# Fitting a minibinder to a TPP-binding domain

The surface this binder covers is built mainly from two helical stretches of the target and the loops that follow them. It mixes hydrophobic side chains with glycines, which leave the backbone open to approach, and a few charged residues. The target is a thiamine pyrophosphate (TPP) enzyme N-terminal TPP-binding domain-containing protein.

Target sequence: MIHKEALMAELHLTPQPIIEELKKNGVTHVVWLPDSETNFLYERMLAESSIELVPVCREAETMAIAAGLWVGGKKPVVLIQNTGMFESGDSIRGLGLDIGFPMVMMVGYRGWTRHGVTLDSAARFTEPILHAWGIDYYLVETDDDVDRISNAFDEAEKKQTPVACLMGAEYG

The binder has 70 residues and three helices.

Starting binder: MSEERRQELIRRGQDVVERLQKLPEDRLDHVFDMEIIGLYAAEGIGLTPEEVEVIDNAMKEKLREYKESQ

A model of the two together, with the target as the first chain:
């Protein structure tokens, strides 16, 4: 029984470490579209008094609202699914890339598994599209990966550009 | 609104225009219009109408000065 205790159940990505990492980075607002890839955070975000949850009707609105909040002195993040990121391309290009807002995009990675990209076209195009936009990204699959969110904030600030966190885990 | 808050919003609006100076000139108005839309969309959730007006006026004045200096 030499390593039995070291063989832990595979870790999951849970809401609270993510929320603590956002608080650590001074996030004031999360601009989001409620959907199945992002909904696991909802109740914990509602409970967090230091972060205002801002729902939108379309993912393309998230970048514009986040830009306005940033100009108003707030520190927003966007929380969308990868298909919503595809829909938001013009606002990501113009508001994110051209103006250079140092914002973190938290992107639900529909169609991703720990064993790679499935046949779902949402997953097949997520990383190629980010590469085409020149947006760096960090894969966040378990609670052990959550500190990569802080790396994304640091990189966004250093480069004055958006950076993505791909939320690609089996949620607990 | 406090004078400190007003000055912060003015500085932020001016910063947006200064970043726009790095863009090709034929795209300035388009990107500026996108940013203005974002400000009004955020009005009810993070900014009051007065705060939006302060930022909007600061951005428009700074953009006018930039275009006139070209």
């Amino acid at each position: 029984m030499i390593h039995k205790e070291a063989l832990m159940a595979e870790l999951h990505l849970t809401p609270q470490p993510i929320i603590e990492e956002l608080k650590k980075n001074g996030v004031t607002h999360v601009v989001w579209l409620p959907d199945s890839e992002t909904n696991f955070l909802y109740e914990r975000m509602l409970a967090e008094s230091s972060i205002e949850l801002v729902p939108v009707c379309r993912e393309a609105e998230t970048m514009a609202i986040a830009a306005g909040l940033w100009v108003g002195g707030k520190k927003p993040v966007v929380l969308i699914q990868n298909t919503g990121m595809f829909e938001s391309g013009d606002s990501i290009r113009g508001l994110g890339l051209d103006i250079g807002f140092p914002m973190v995009m938290m992107v639900g990675y529909r169609g991703w598994t720990r064993h790679g990209v499935t046949l779902d076209s949402a997953a097949r195009f997520t990383e190629p599209i980010l590469h085409a936009w020149g947006i760096d990204y960090y894969l966040v699959e378990t609670d052990d990966d959550v500190d990569r969110i802080s790396n994304a904030f640091d990189e966004a600030e250093k480069k004055q550009t958006p950076v993505a966190c791909l939320m690609g885990a089996e949620y607990g | 609104m406090s004078e400190e808050r007003r000055q912060e919003l003015i500085r932020r609006g001016q910063d947006v225009v200064e970043r726009l100076q790095k863009l090709p000139e034929d795209r300035l108005d388009h990107v500026f219009d996108m940013e203005i839309i974002g400000l009004y969309a955020a009005e009810g959730i993070g900014l009051t109408p007065e705060e939006v007006e302060v930022i909007d006026n600061a951005m428009k004045e700074k953009l006018r000065e930039y275009k006139e200096s070209q």

All the structures and binding effects described here are predicted by computation, and none has been measured. Each variant makes one change to the best design so far, called the reference, and is compared with it.

## 1. G38→N

Replacing G38 in the binder's second helix with asparagine gives a large predicted loss. The glycine lies in glancing contact with target A64, I65 and G68, whereas the variant has no reliable placement on the target. Glycine has only a hydrogen for a side chain, so it probably allows a close approach between helices that asparagine obstructs.

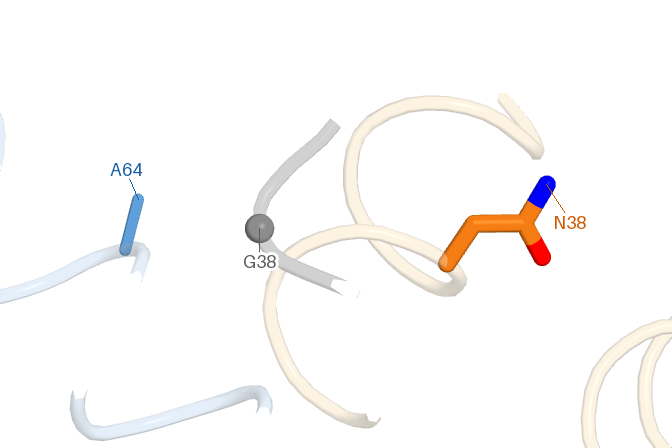
G38→N overlaid on the reference pose near target A64, with the old residue in gray, the new one in orange and the target in blue. The close-ups each come from a single predicted structure, whose polar contacts are dashed; only those that persist from model to model count as bonds in the text.

## 2. A41→G

A41→G, one turn further along the same helix, ranks worse. The alanine's methyl group rests against target I65, and without it the binding arrangement becomes uncertain. Glycine removes a hydrophobic contact and also tends to loosen helices, so either effect could contribute.

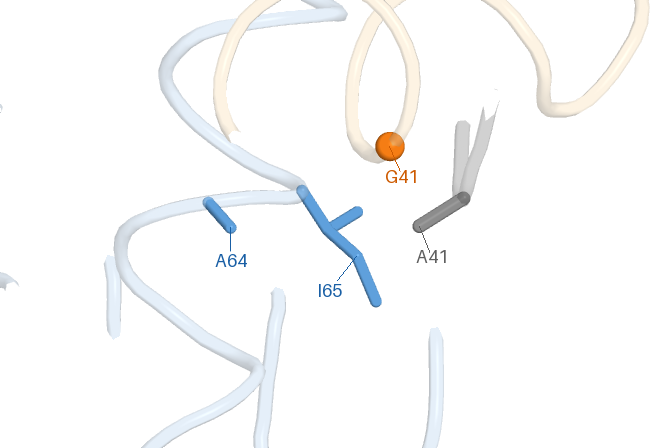
A41→G overlaid on the reference pose beside target A64 and I65.

## 3. L39→F

A large predicted loss follows L39→F, also in helix 2. The leucine sits against target G68 and V71, while the phenylalanine variant cannot be positioned with confidence. Both side chains are hydrophobic, which suggests a problem of shape: a broad, rigid ring may not fit where a branched chain does.

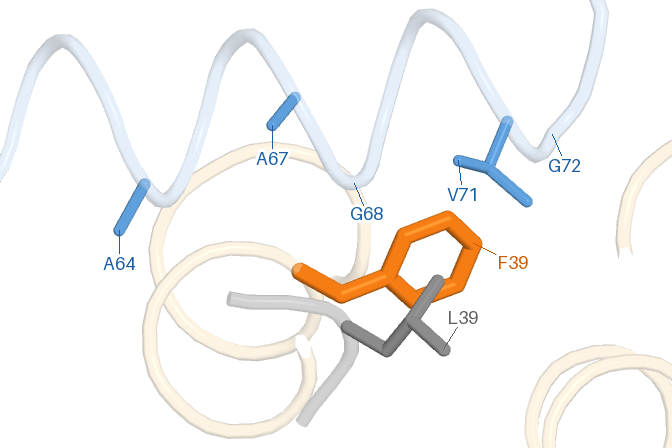
L39→F overlaid on the reference pose among target A64, A67, G68, V71 and G72.

## 4. L23→F

L23→F, in the loop after the binder's first helix, ranks far better. Both leucine and phenylalanine lie against target D98. Elsewhere, binder L47 picks up a contact with target K74, and binder L39 eases away from target G68.

The ring may cover this patch more fully or steady the loop, although the contacts do not explain so large a predicted gain. F23 is carried forward in the new reference.

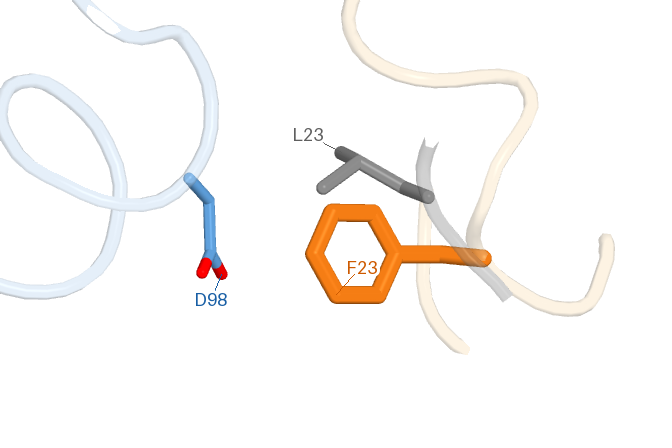
L23→F beside target D98.

## 5. G46→V

Putting valine at G46, in the loop between binder helices 2 and 3, brings a large predicted loss. The glycine just brushes target H29, L69 and K74, and with valine no dependable complex emerges. Valine branches close to the backbone, so it could crowd these neighbors or prevent a turn that glycine makes easily.

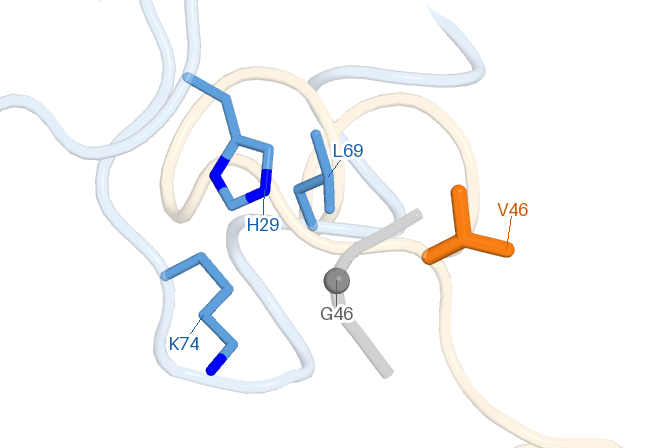
G46→V overlaid on the reference pose near target H29, L69 and K74.

## 6. L39→Y

With L39→Y in helix 2, the design ranks far worse. In this reference the leucine only grazes target G68 and V71, yet tyrosine leaves the binder without a well-defined placement. As with phenylalanine, the ring probably fits poorly. A residue can make little contact and still be hard to replace.

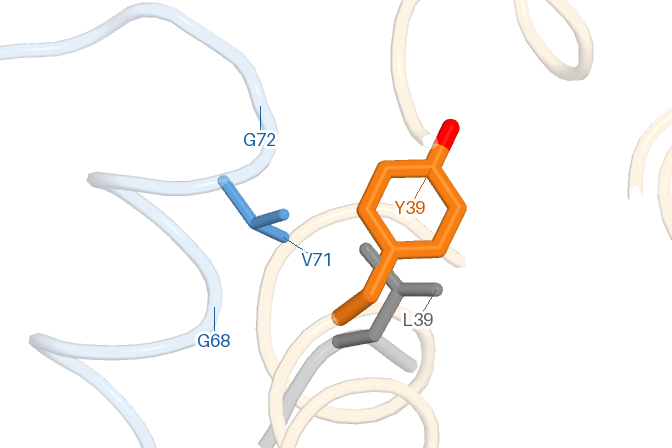
L39→Y beside target G68, V71 and G72.

## 7. L20→I

L20→I, in helix 1, produces a predicted loss. Isoleucine keeps the leucine's contact with target I99, but binder V31 no longer rests on target G94. The two side chains are the same size and differ in where they branch, so a small shift in packing may be passed on to helix 2.

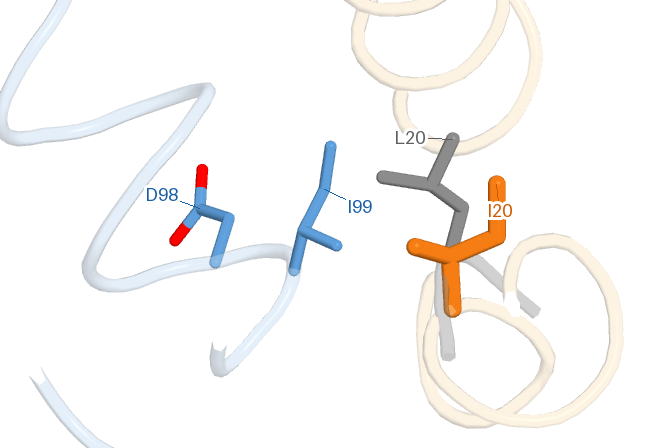
L20→I next to target D98 and I99.

## 8. I37→S

Changing I37 in helix 2 to serine yields a large predicted gain. Neither residue makes a consistent contact with the target, and the one new interaction is elsewhere, between binder L20 and target D98.

A smaller, polar side chain might let the binder's helices settle differently, but the contacts leave the cause open. S37 joins F23 in the reference.

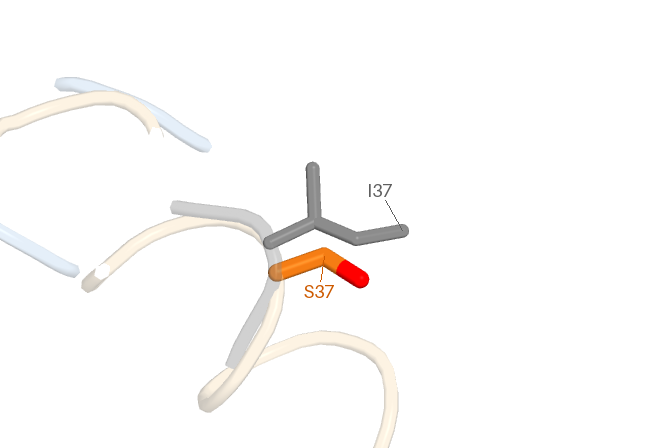
I37→S, with no target residue close enough to be drawn.

## 9. G46→F

The loop change G46→F ranks far worse. Glycine's light contacts with target H29, L69 and K74 give way to an uncertain binding arrangement. Phenylalanine lacks valine's branch next to the backbone, so their shared problem is more likely added bulk or the loss of glycine's backbone freedom.

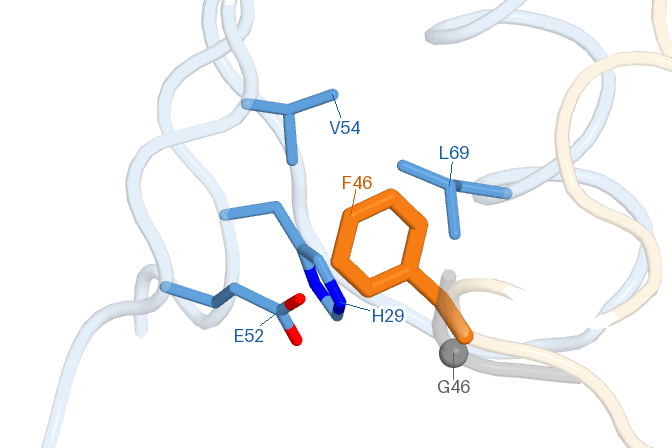
G46→F overlaid on the reference pose near target H29, E52, V54 and L69.

## 10. L20→F

Phenylalanine in place of L20 in helix 1 causes a large predicted loss. Leucine touches both D98 and I99 of the target, while the ring keeps only I99. A contact gained between binder A41 and target I65 does not make up the difference. Together with the isoleucine result, this suggests that the site depends on leucine's particular shape.

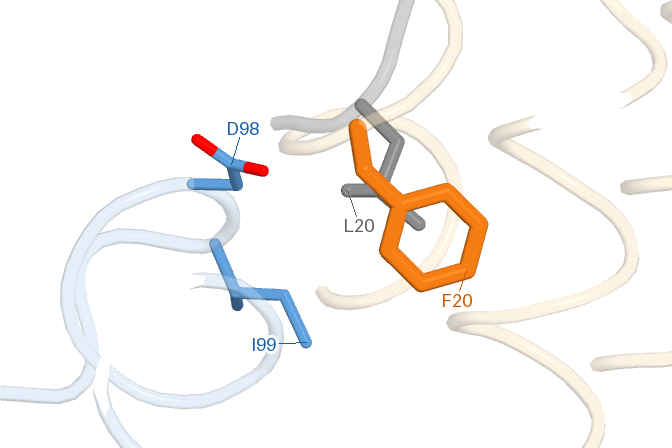
L20→F next to target D98 and I99.

## 11. E35→M

E35→M, in helix 2, leaves the ranking about the same. Glutamate lies against target A67 and V71, and methionine keeps both while also reaching target L95 and I99. A flexible, nonpolar chain looks well suited to these neighbors, but the extra contacts bring no clear predicted gain.

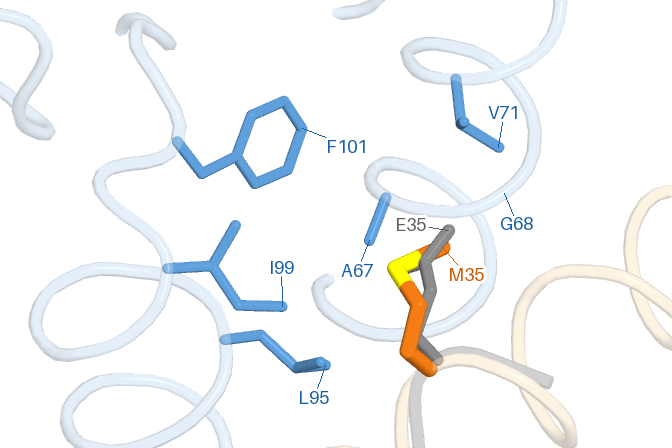
E35→M among target A67, V71, L95, I99 and F101.

## 12. R12→D

Reversing a charge in helix 1 with R12→D gives a large predicted loss. Arginine hydrogen-bonds to the backbone of target W70 and V71 and lies along V71 and G73. The aspartate variant finds no convincing position.

Backbone carbonyls near the end of a helix are good partners for arginine's hydrogen-bond donors. Aspartate is short, negative and unable to donate those bonds, which probably accounts for the result.

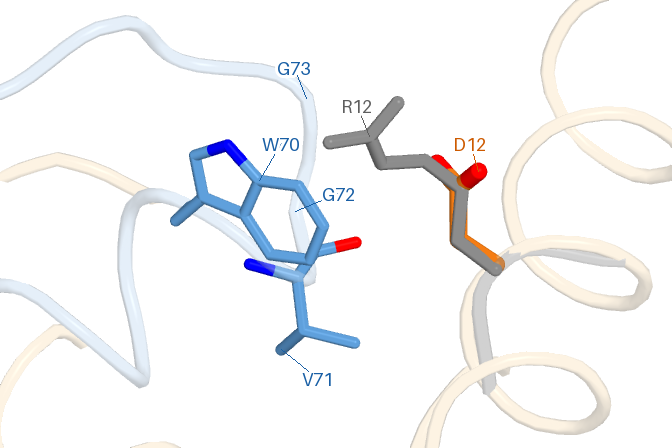
R12→D overlaid on the reference pose beside target W70, V71, G72 and G73.

## 13. L39→H

Histidine at binder position 39 ranks far worse than leucine. Where leucine skims target G68 and V71, histidine settles against V71, but contacts disappear across the interface: binder L20 with target D98, binder M34 with target S91, and binder L47 with target K74. Phenylalanine, tyrosine and histidine differ in polarity, so their flat rings are the likely common obstacle.

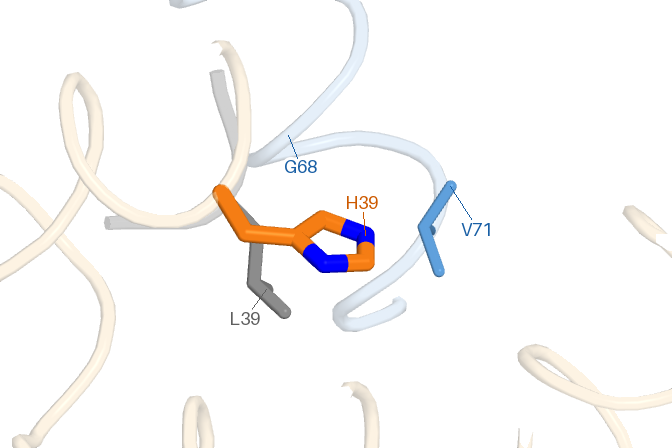
L39→H beside target G68 and V71.

## 14. E35→F

The helix 2 change E35→F ranks roughly level with the reference, which keeps its glutamate. Like methionine, phenylalanine retains target A67 and V71 and adds L95 and I99, though binder L20 loses its contact with target D98. The position appears to accept quite different side chains without rewarding extra hydrophobic surface.

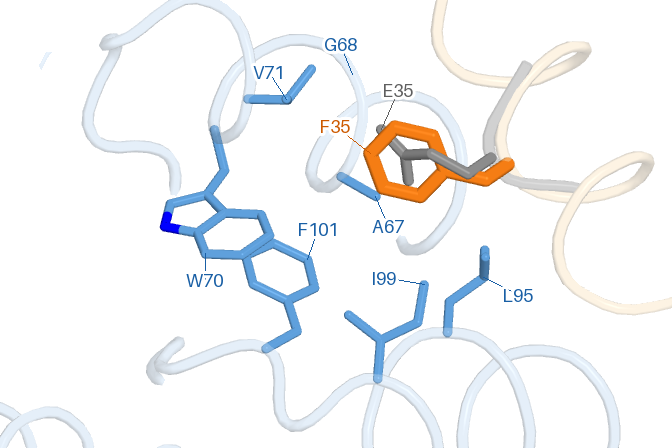
E35→F among target A67, W70, V71, L95, I99 and F101.

## 15. R19→E

R19→E, in helix 1, results in a predicted loss. Arginine rests on target W70 and I99 and hydrogen-bonds to target Q160 and the backbone of I99 and G100. Glutamate makes only faint contact with target D98 and I99.

The surroundings also rearrange. Binder V16 moves from target V71 to I99, and binder L20 leaves target D98. Target D90 gains a salt bridge from binder R27 and a hydrogen bond from binder H30, which may partly offset the missing arginine bonds.

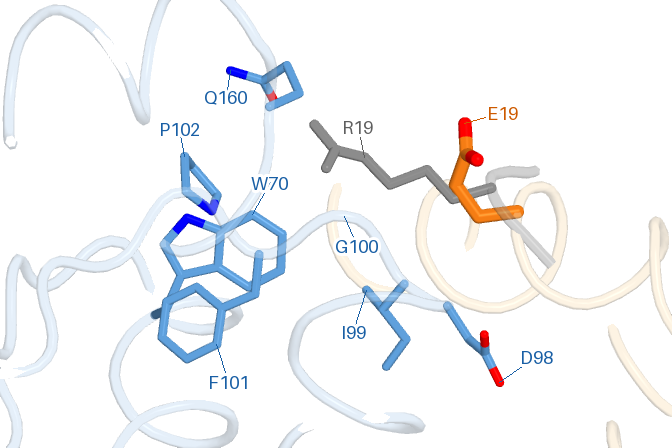
R19→E near target W70, D98, I99, G100 and Q160.

## 16. M34→R

The variant with M34→R in helix 2 ranks far worse. Methionine fits against target S91 and L95, whereas arginine holds no lasting target contact. Binder L20 also loses target D98 and I99, and the salt bridge from binder R27 to target D98 breaks.

Binder K22 gains a hydrogen bond to the backbone of target D98, and binder A41 meets target I65, but these do not compensate. A charged group is probably a poor match for the nonpolar surface of target L95.

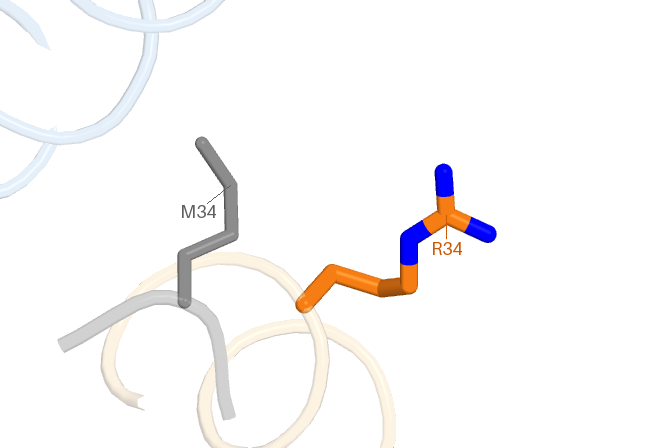
M34→R with the old binder overlaid on the new pose and no target residue close enough to be drawn.

## 17. L47→R

A large predicted loss comes with L47→R, in the loop before helix 3. Leucine nestles against target L69, G72 and K74, and the arginine variant has no trustworthy placement. The change likely disrupts hydrophobic packing while bringing a positive charge close to that of target K74.

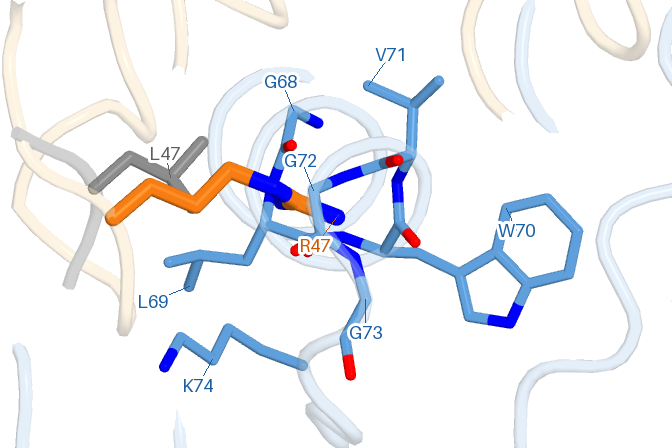
L47→R overlaid on the reference pose beside target residues G68 through K74.

## 18. G46→V

G46→V, now made on the reference that includes S37, again ranks far worse. Glycine still sits lightly against target H29, L69 and K74, and valine again leaves the complex poorly defined. The change at binder position 37 has evidently not relaxed the loop's preference for glycine.

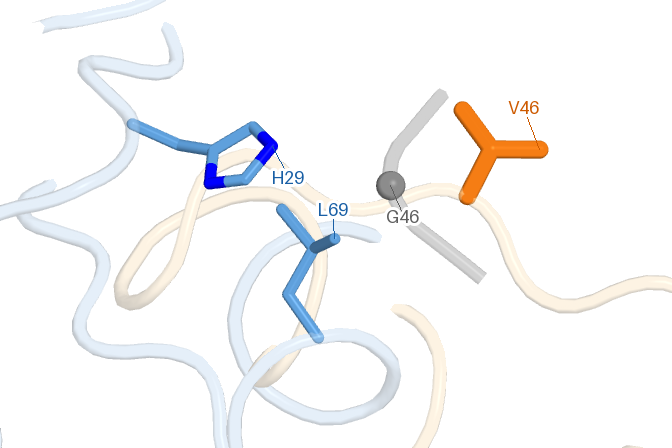
G46→V overlaid on the reference pose near target H29 and L69.

## What this target wants from a binder

The best design is L23→F + I37→S. It ranks far better than the start, and its interface is predicted with confidence.

Final binder: MSEERRQELIRRGQDVVERLQKFPEDRLDHVFDMEISGLYAAEGIGLTPEEVEVIDNAMKEKLREYKESQ

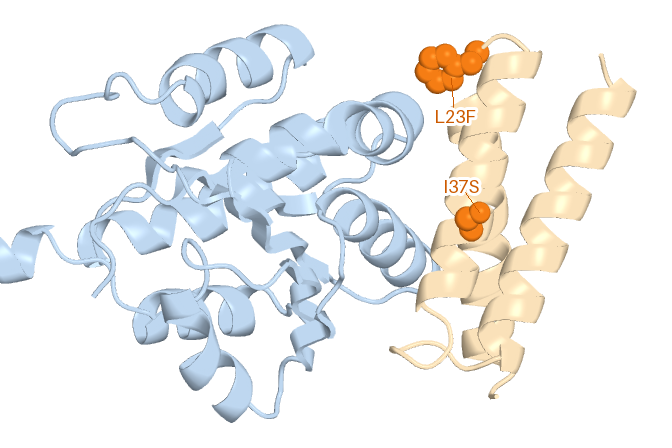
The final complex, with the target in pale blue, the binder in pale orange and the side chains from L23→F + I37→S as orange spheres.

The predictions favor long hydrogen-bond donors on helix 1. Binder R12 and R19 reach the target backbone at W70 and V71 and at I99 and G100, respectively, and an acidic replacement at either is a predicted loss. Binder R27 adds a salt bridge to target D98, though no variant tests it directly.

The modelled hydrophobic interface includes binder L20 against target I99, binder M34 against target L95, and binder L47 against target L69. Leucine is preferred to isoleucine or phenylalanine at 20, and arginine is best avoided at 34 and 47. Where the fit appears tight, the predictions favor keeping glycine at binder positions 38 and 46, alanine over glycine at 41, and leucine over aromatic rings at 39. Position 35 is more tolerant, with glutamate, methionine and phenylalanine ranking about equally.

The predicted gains come from phenylalanine at binder position 23, beside target D98, and serine at 37, which has no steady partner on the target. Both are favored even though their own contacts do little to explain why.